The starting design is an 85-residue minibinder that lays two helices against a bacterial tetratricopeptide repeat-like domain-containing protein. All structures and binding outcomes described here are computed, not measured.

Target sequence: MKFDYRLPVLIAVLAVASAYYNVTRRAVPPGITQEEHFKRAEELHSKILREDGSIDKNKVREALAEYKLALDASDLRLSAKSHIGAGQMNILEGDTSAAIAEWKNVSVILPGDFESLRAMKSIADAMKENGQKEDAKEWYKKIVSEFGDSKLPQAMKVIVNSTRKEMN

Starting design: SLAQVLALAQQIVDVLQKNGRKLRILRAAMKSSDDEIRKNGKTRYNITANRVLWSVLEIAMKIEAVIKRAFATGGGGDIRRALAA

On the binder's first helix, Ile25 and Leu26 rest on target Leu49, Arg21 pairs with target Glu51, and Lys22 hydrogen-bonds to the backbone of target Ser46. On the second, Glu36 pairs with target Lys57, Asn40 touches target Ile55, Arg44 hydrogen-bonds to target His45, and Ile47 lies against target Gln88 and Leu92. Binder Arg51 and Glu58 form salt bridges with target Glu42 and Lys81, respectively. Binder Trp54, Leu57 and Met61 cover a largely hydrophobic patch around target Phe114, and binder Glu64 reaches target Pro153 and Gln154. Each trial edits the best design so far, called the parent.

Trial 1 changes Lys42 to Leu, Arg51 to Tyr and Glu58 to Arg, and the predicted interaction is far weaker than the parent's. The variant cannot be placed reliably on the target. Giving up the charges that pair with target Glu42 and Lys81 is a plausible cause, though the edits cannot be separated.

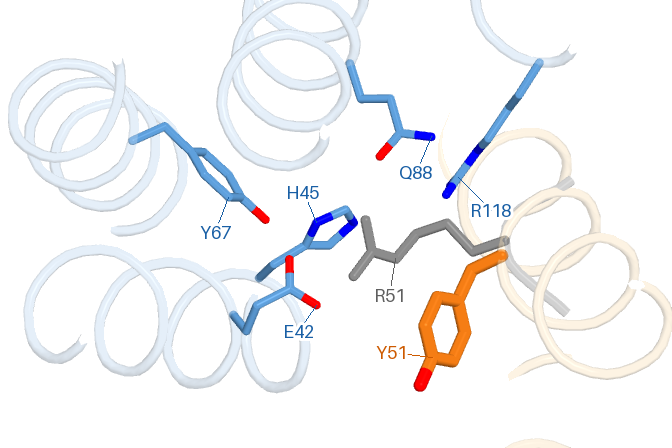
Arg51 to Tyr, overlaid on the parent's pose near target Glu42, His45 and Gln88, with the old side chain gray, the new one orange and target residues blue. Throughout, dashed lines are the polar contacts of just the one model drawn; the text follows the consensus of the predictions, so the two can differ.

In trial 2, Thr43 to Lys, predicted affinity falls sharply. The threonine only grazes target Ile91 and Leu92, and the variant has no dependable pose. A long, charged side chain probably fits poorly beside these hydrophobic residues.

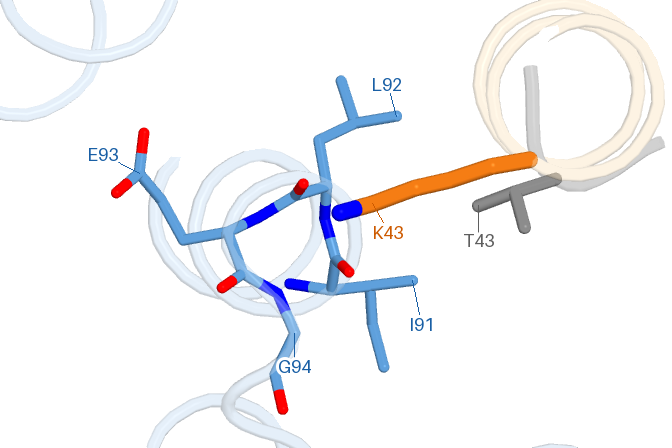
Thr43 to Lys, overlaid on the parent's pose beside target Ile91 and Leu92.

Trial 3, Arg44 to Ala, Leu53 to Phe and Leu57 to Pro, is predicted to be roughly binding-neutral. Ala44 trades hydrogen bonds with target His45 for contact with target Ile55, while Phe53 finds no lasting partner. Pro57 keeps target Phe114 and Ile159 but loses Ala155, and binder Lys42 gains a salt bridge to target Glu129. Proline usually strains a helix, so gains and losses may be cancelling. The edits are not kept.

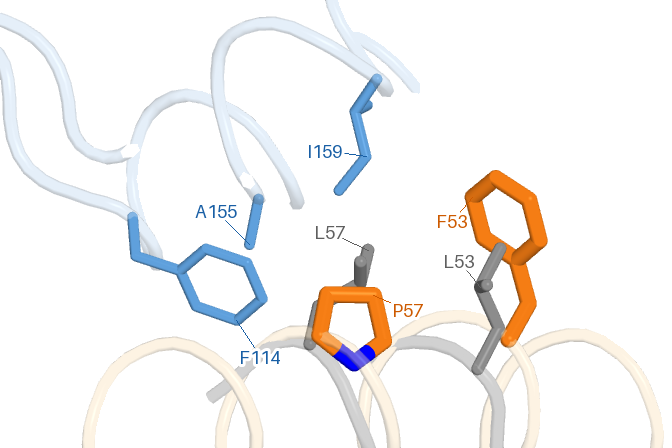
Leu57 to Pro and Leu53 to Phe, with target Phe114, Ala155 and Ile159.

Carrying Asn40 to Asp in trial 4, the binder forms a much stronger predicted interaction than the parent. Position 40 loses its steady contact with target Ile55 and binder Met61 leaves target Ala155, while binder Ile37 settles against target Asp52 and Gly53. These changes do not readily explain so large a gain, although the new negative charge may suit nearby target Lys57. This variant becomes the parent.

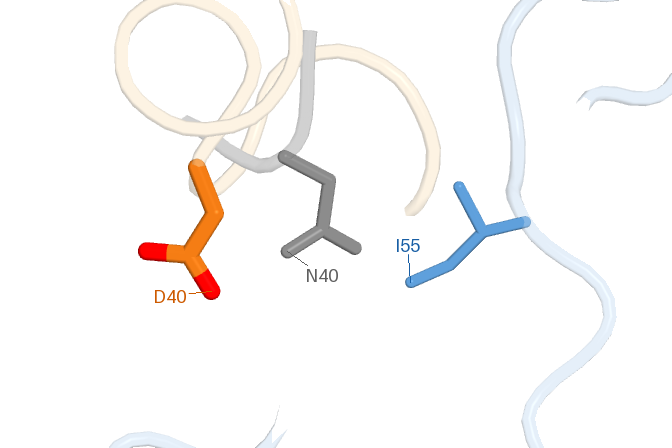
Asn40 to Asp, with target Ile55.

For the trial 5 variant, Ile25 to Asn, Arg51 to Lys and Ala60 to Ile, computed affinity drops steeply. In the parent, Ile25 covers target Leu49, Ala60 brushes target Ala155, and Arg51 now hydrogen-bonds to target His45 and Gln88 as well as pairing with Glu42. No trustworthy pose emerges to show which change matters.

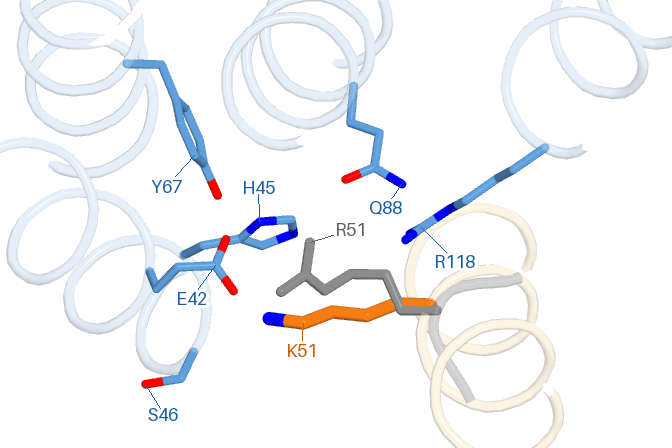
Arg51 to Lys, with target Glu42, His45, Gln88 and Arg118.

Trial 6, Ile37 to Lys, is a predicted loss for binding. The isoleucine lies against target Asp52 and Gly53, whereas the lysine holds no stable contact, and binder Ala29 also comes away from target Gly53. A looser fit to this target loop is the likely cost.

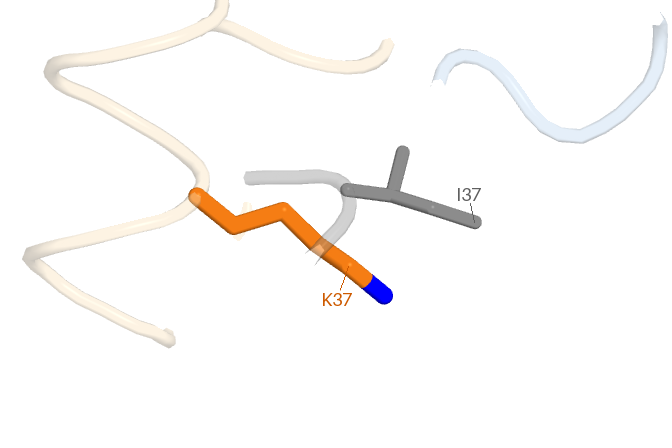
Ile37 to Lys, with the parent overlaid on the new pose and no target residue close enough to draw.

With Arg51 to Lys alone in trial 7, the modelled interaction is far weaker than the parent's. Lysine keeps the salt bridge to target Glu42 but loses target His45 and Gln88, and binder Ile37 leaves the target loop. Positive charge alone seems insufficient here: arginine's flat guanidinium group offers a packing surface and a spread of hydrogen bonds that lysine cannot match.

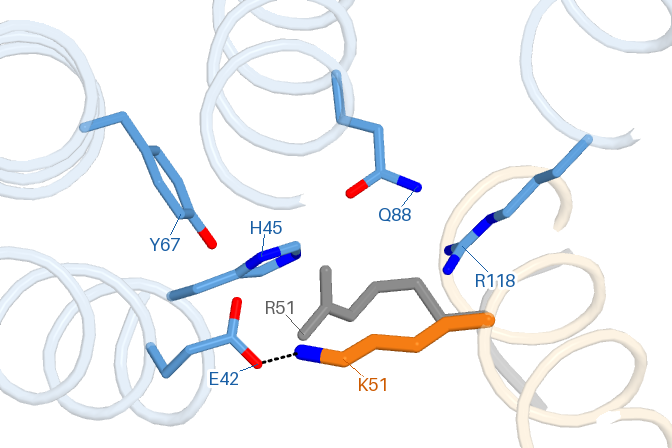
Arg51 to Lys, among target Glu42, His45, Tyr67 and Gln88.

In trial 8, Glu36 to Leu, expected affinity falls a long way. Glu36 has no consistent partner in this parent and the variant's placement is uncertain, so contacts do not explain the result. Its pairing with target Lys57 in the starting design suggests that negative charge is useful here.

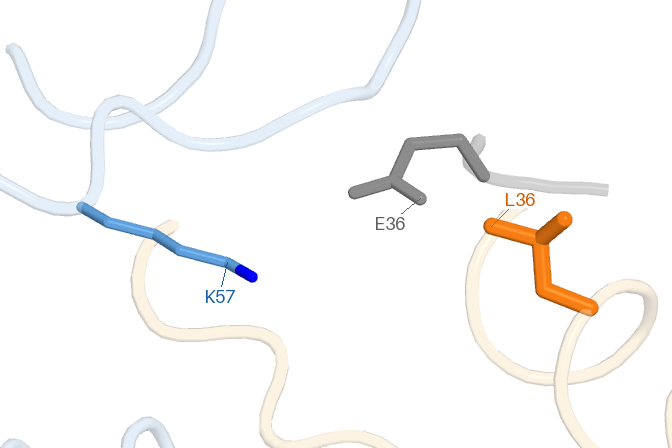
Glu36 to Leu, overlaid on the parent's pose near target Lys57.

Trial 9, Thr43 to Ile, Arg51 to Ala and Glu58 to Ile, is a large loss for predicted binding. No reliable pose is found. Alanine cannot reproduce Arg51's polar network, and Ile58 cannot form a salt bridge with target Lys81. Both may contribute, and the effect of Ile43 is unknown.

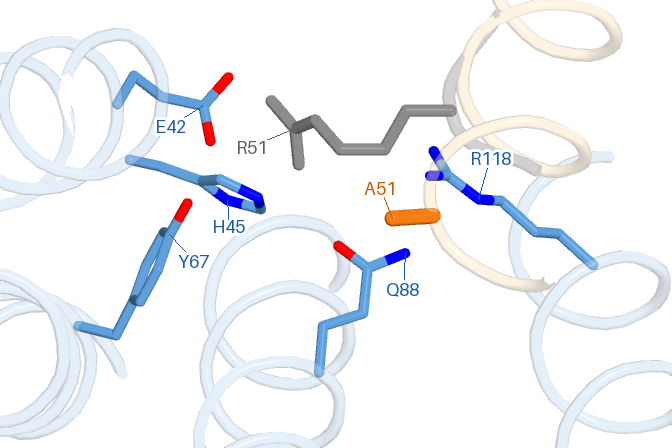
Arg51 to Ala, overlaid on the parent's pose near target Glu42, His45 and Gln88.

Carrying Ala29 to Leu in trial 10, the binder is predicted to hold the target much more weakly. Alanine fits against target Gly53, but leucine does not keep that contact. Binder Ile25 and Leu26 lose target Leu49 and binder Ile37 loses target Asp52, although binder Arg44 picks up target Leu49 and Ser54. The extra bulk appears to push the first helix off the loop.

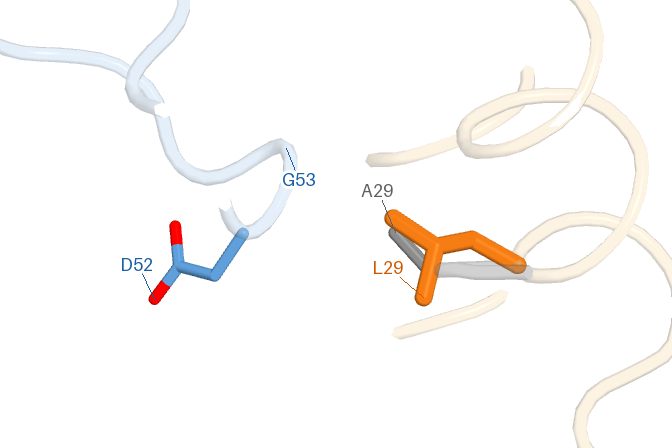
Ala29 to Leu, with target Asp52 and Gly53.

For trial 11, Arg51 to Asn, Glu58 to Arg and Glu64 to Leu, modelled affinity falls far below the parent's. The edits remove the charged partners of target Glu42 and Lys81 and replace the residue that hydrogen-bonds to the backbone of target Gln154. With the pose unresolved and the edits combined, none can be singled out.

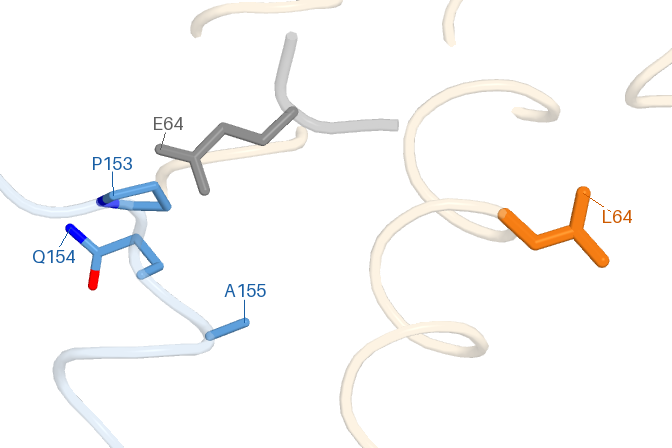
Glu64 to Leu, overlaid on the parent's pose beside target Pro153, Gln154 and Ala155.

Trial 12, Trp54 to Gln, is a heavy loss for computed binding. The tryptophan spans target Phe114, Leu117, Arg118, Lys121 and Ile159, and without it the binder finds no convincing position. A smaller, polar glutamine presumably cannot cover the surface that the broad indole ring does.

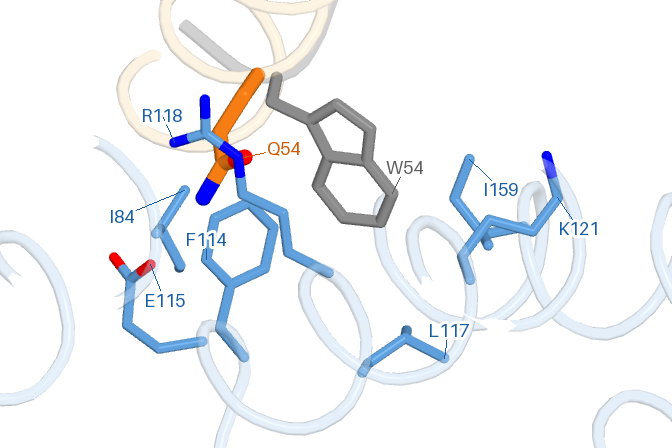
Trp54 to Gln, overlaid on the parent's pose among target Phe114, Leu117, Arg118, Lys121 and Ile159.

With Ile25 to His, Lys42 to Arg and Leu57 to Val in trial 13, the predicted interaction is far weaker. His25 leaves target Leu49 and hydrogen-bonds to the backbone of target Asp52 and Gly53, while binder Ala29 and Ile37 lose that loop. Arg42 gains a salt bridge to target Glu129, and Val57 keeps leucine's partners. The new polar contacts apparently do not repay the lost packing, though no edit is isolated.

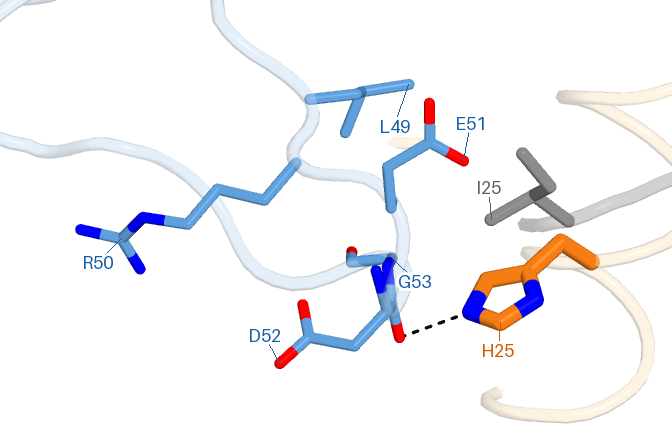
Ile25 to His, with target Leu49, Asp52 and Gly53.

In trial 14, binder Leu57 to Lys, predicted affinity drops greatly. The leucine sits on target Phe114, Ala155 and Ile159, and the variant has no well-defined pose. Proline and valine both stay on this patch in other variants, which suggests that the trouble is burying a charge.

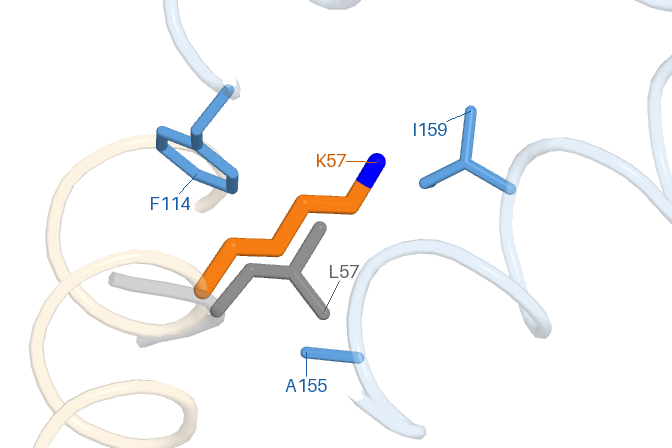
Leu57 to Lys, overlaid on the parent's pose against target Phe114, Ala155 and Ile159.

Trial 15, Leu26 to Phe, Arg51 to Tyr and Glu58 to Asn, is a major predicted loss for binding. The variant's position is uncertain. It lacks the charges that pair with target Glu42 and Lys81, and the larger ring at position 26 might also crowd target Leu49.

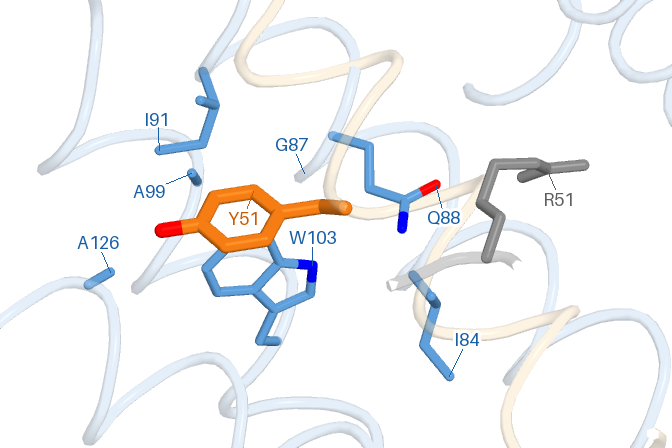
Arg51 to Tyr, overlaid on the parent's pose with target Ile84, Gln88, Ile91 and Trp103.

Carrying Arg51 to His in trial 16, the binder forms a weaker modelled interaction than the parent. Histidine loses target Glu42, His45 and Gln88 and only skims target Arg118. The binder shifts: its Ile37 and Arg44 give up contacts with the target loop, its Asp40 gains target Ile55 and a salt bridge to target Lys57, and its Thr43 meets target Ile91. These new contacts may explain why the loss is smaller than with lysine.

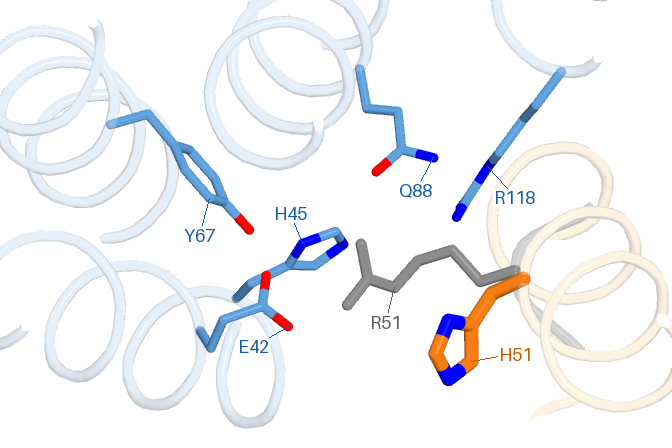
Arg51 to His, with target Glu42, His45, Gln88 and Arg118.

For the Lys22 to Thr variant in trial 17, computed affinity falls steeply. Threonine loses the hydrogen bond to the backbone of target Ser46 and scarcely reaches target Leu49. Binder Arg21, Ile25 and Ala29 lose their partners too, so the long lysine probably helps seat the whole first helix.

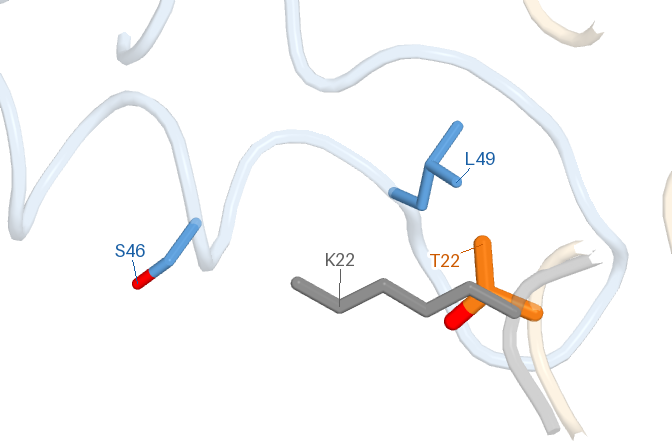
Lys22 to Thr, with target Ser46 and Leu49.

Trial 18, Ile37 to Lys, Arg44 to Leu and Asn50 to Asp, is a predicted gain for binding. Leu44 gives up a hydrogen bond to the backbone of target Gly53 and nestles among target Leu49, Ile55 and Leu92, a hydrophobic setting that should suit it. Asp50 turns a glancing contact with target Arg118 into a salt bridge. Lys37 hydrogen-bonds to the backbone of target Asp52 and lies against Gly53. Binder Asp40 gains packing with target Ile55, as does binder Thr43 with target Ile91 and Leu92, while binder Arg51 loses its hydrogen bond to target His45. Since Lys37 alone is unfavorable in trial 6, its companions may either outweigh it or help position it. All three edits are kept.

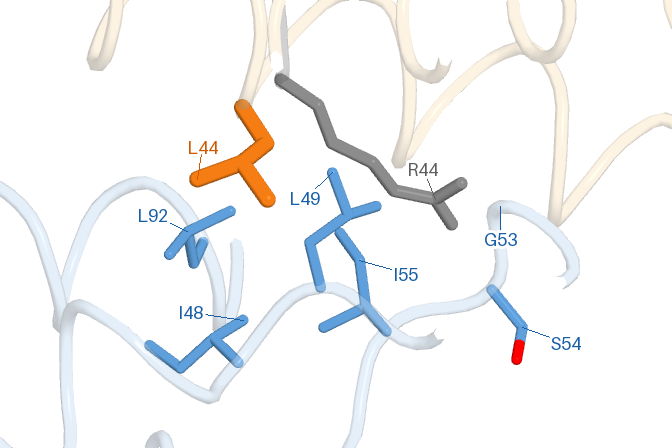
Arg44 to Leu, with target Leu49, Gly53, Ile55 and Leu92.

The trial 18 design is the best overall, with predicted binding far better than the start's. It carries Ile37 to Lys, Asn40 to Asp, Arg44 to Leu and Asn50 to Asp.

Final design: SLAQVLALAQQIVDVLQKNGRKLRILRAAMKSSDDEKRKDGKTLYNITADRVLWSVLEIAMKIEAVIKRAFATGGGGDIRRALAA

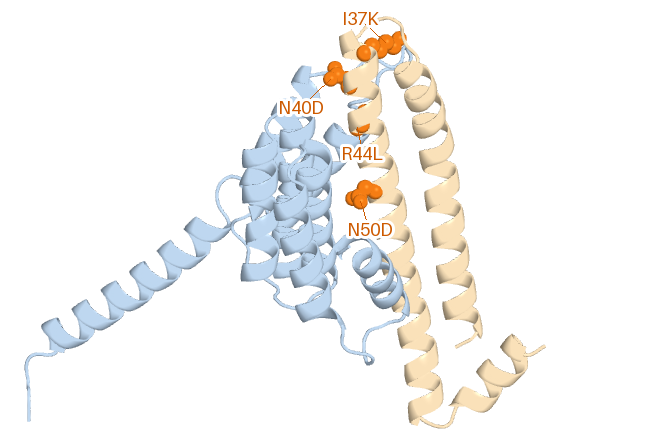
The final complex, with the target pale blue, the binder pale orange and side chains that differ from the start as orange spheres.

Against this target, the predictions favor a second helix with a broad aromatic side chain at binder position 54 and nonpolar ones at 57 and 61, all covering the patch around target Phe114. They favor arginine at 51, facing target Glu42, His45 and Gln88, where neither lysine nor histidine substitutes. Acidic residues are preferred at binder positions 36 and 40, which both pair with target Lys57 in the final design. Binder Leu44, Asp50 and Glu58 also suit their surroundings, though their support comes only from combined edits. On the first helix, the predictions favor a long Lys22, a small Ala29 and, less directly, hydrophobic residues at 25 and 26 against target Leu49. They argue against lysine at binder positions 43 and 57, bulk at 29, and new polar contacts that come at the expense of packing on the target loop from Leu49 to Ile55.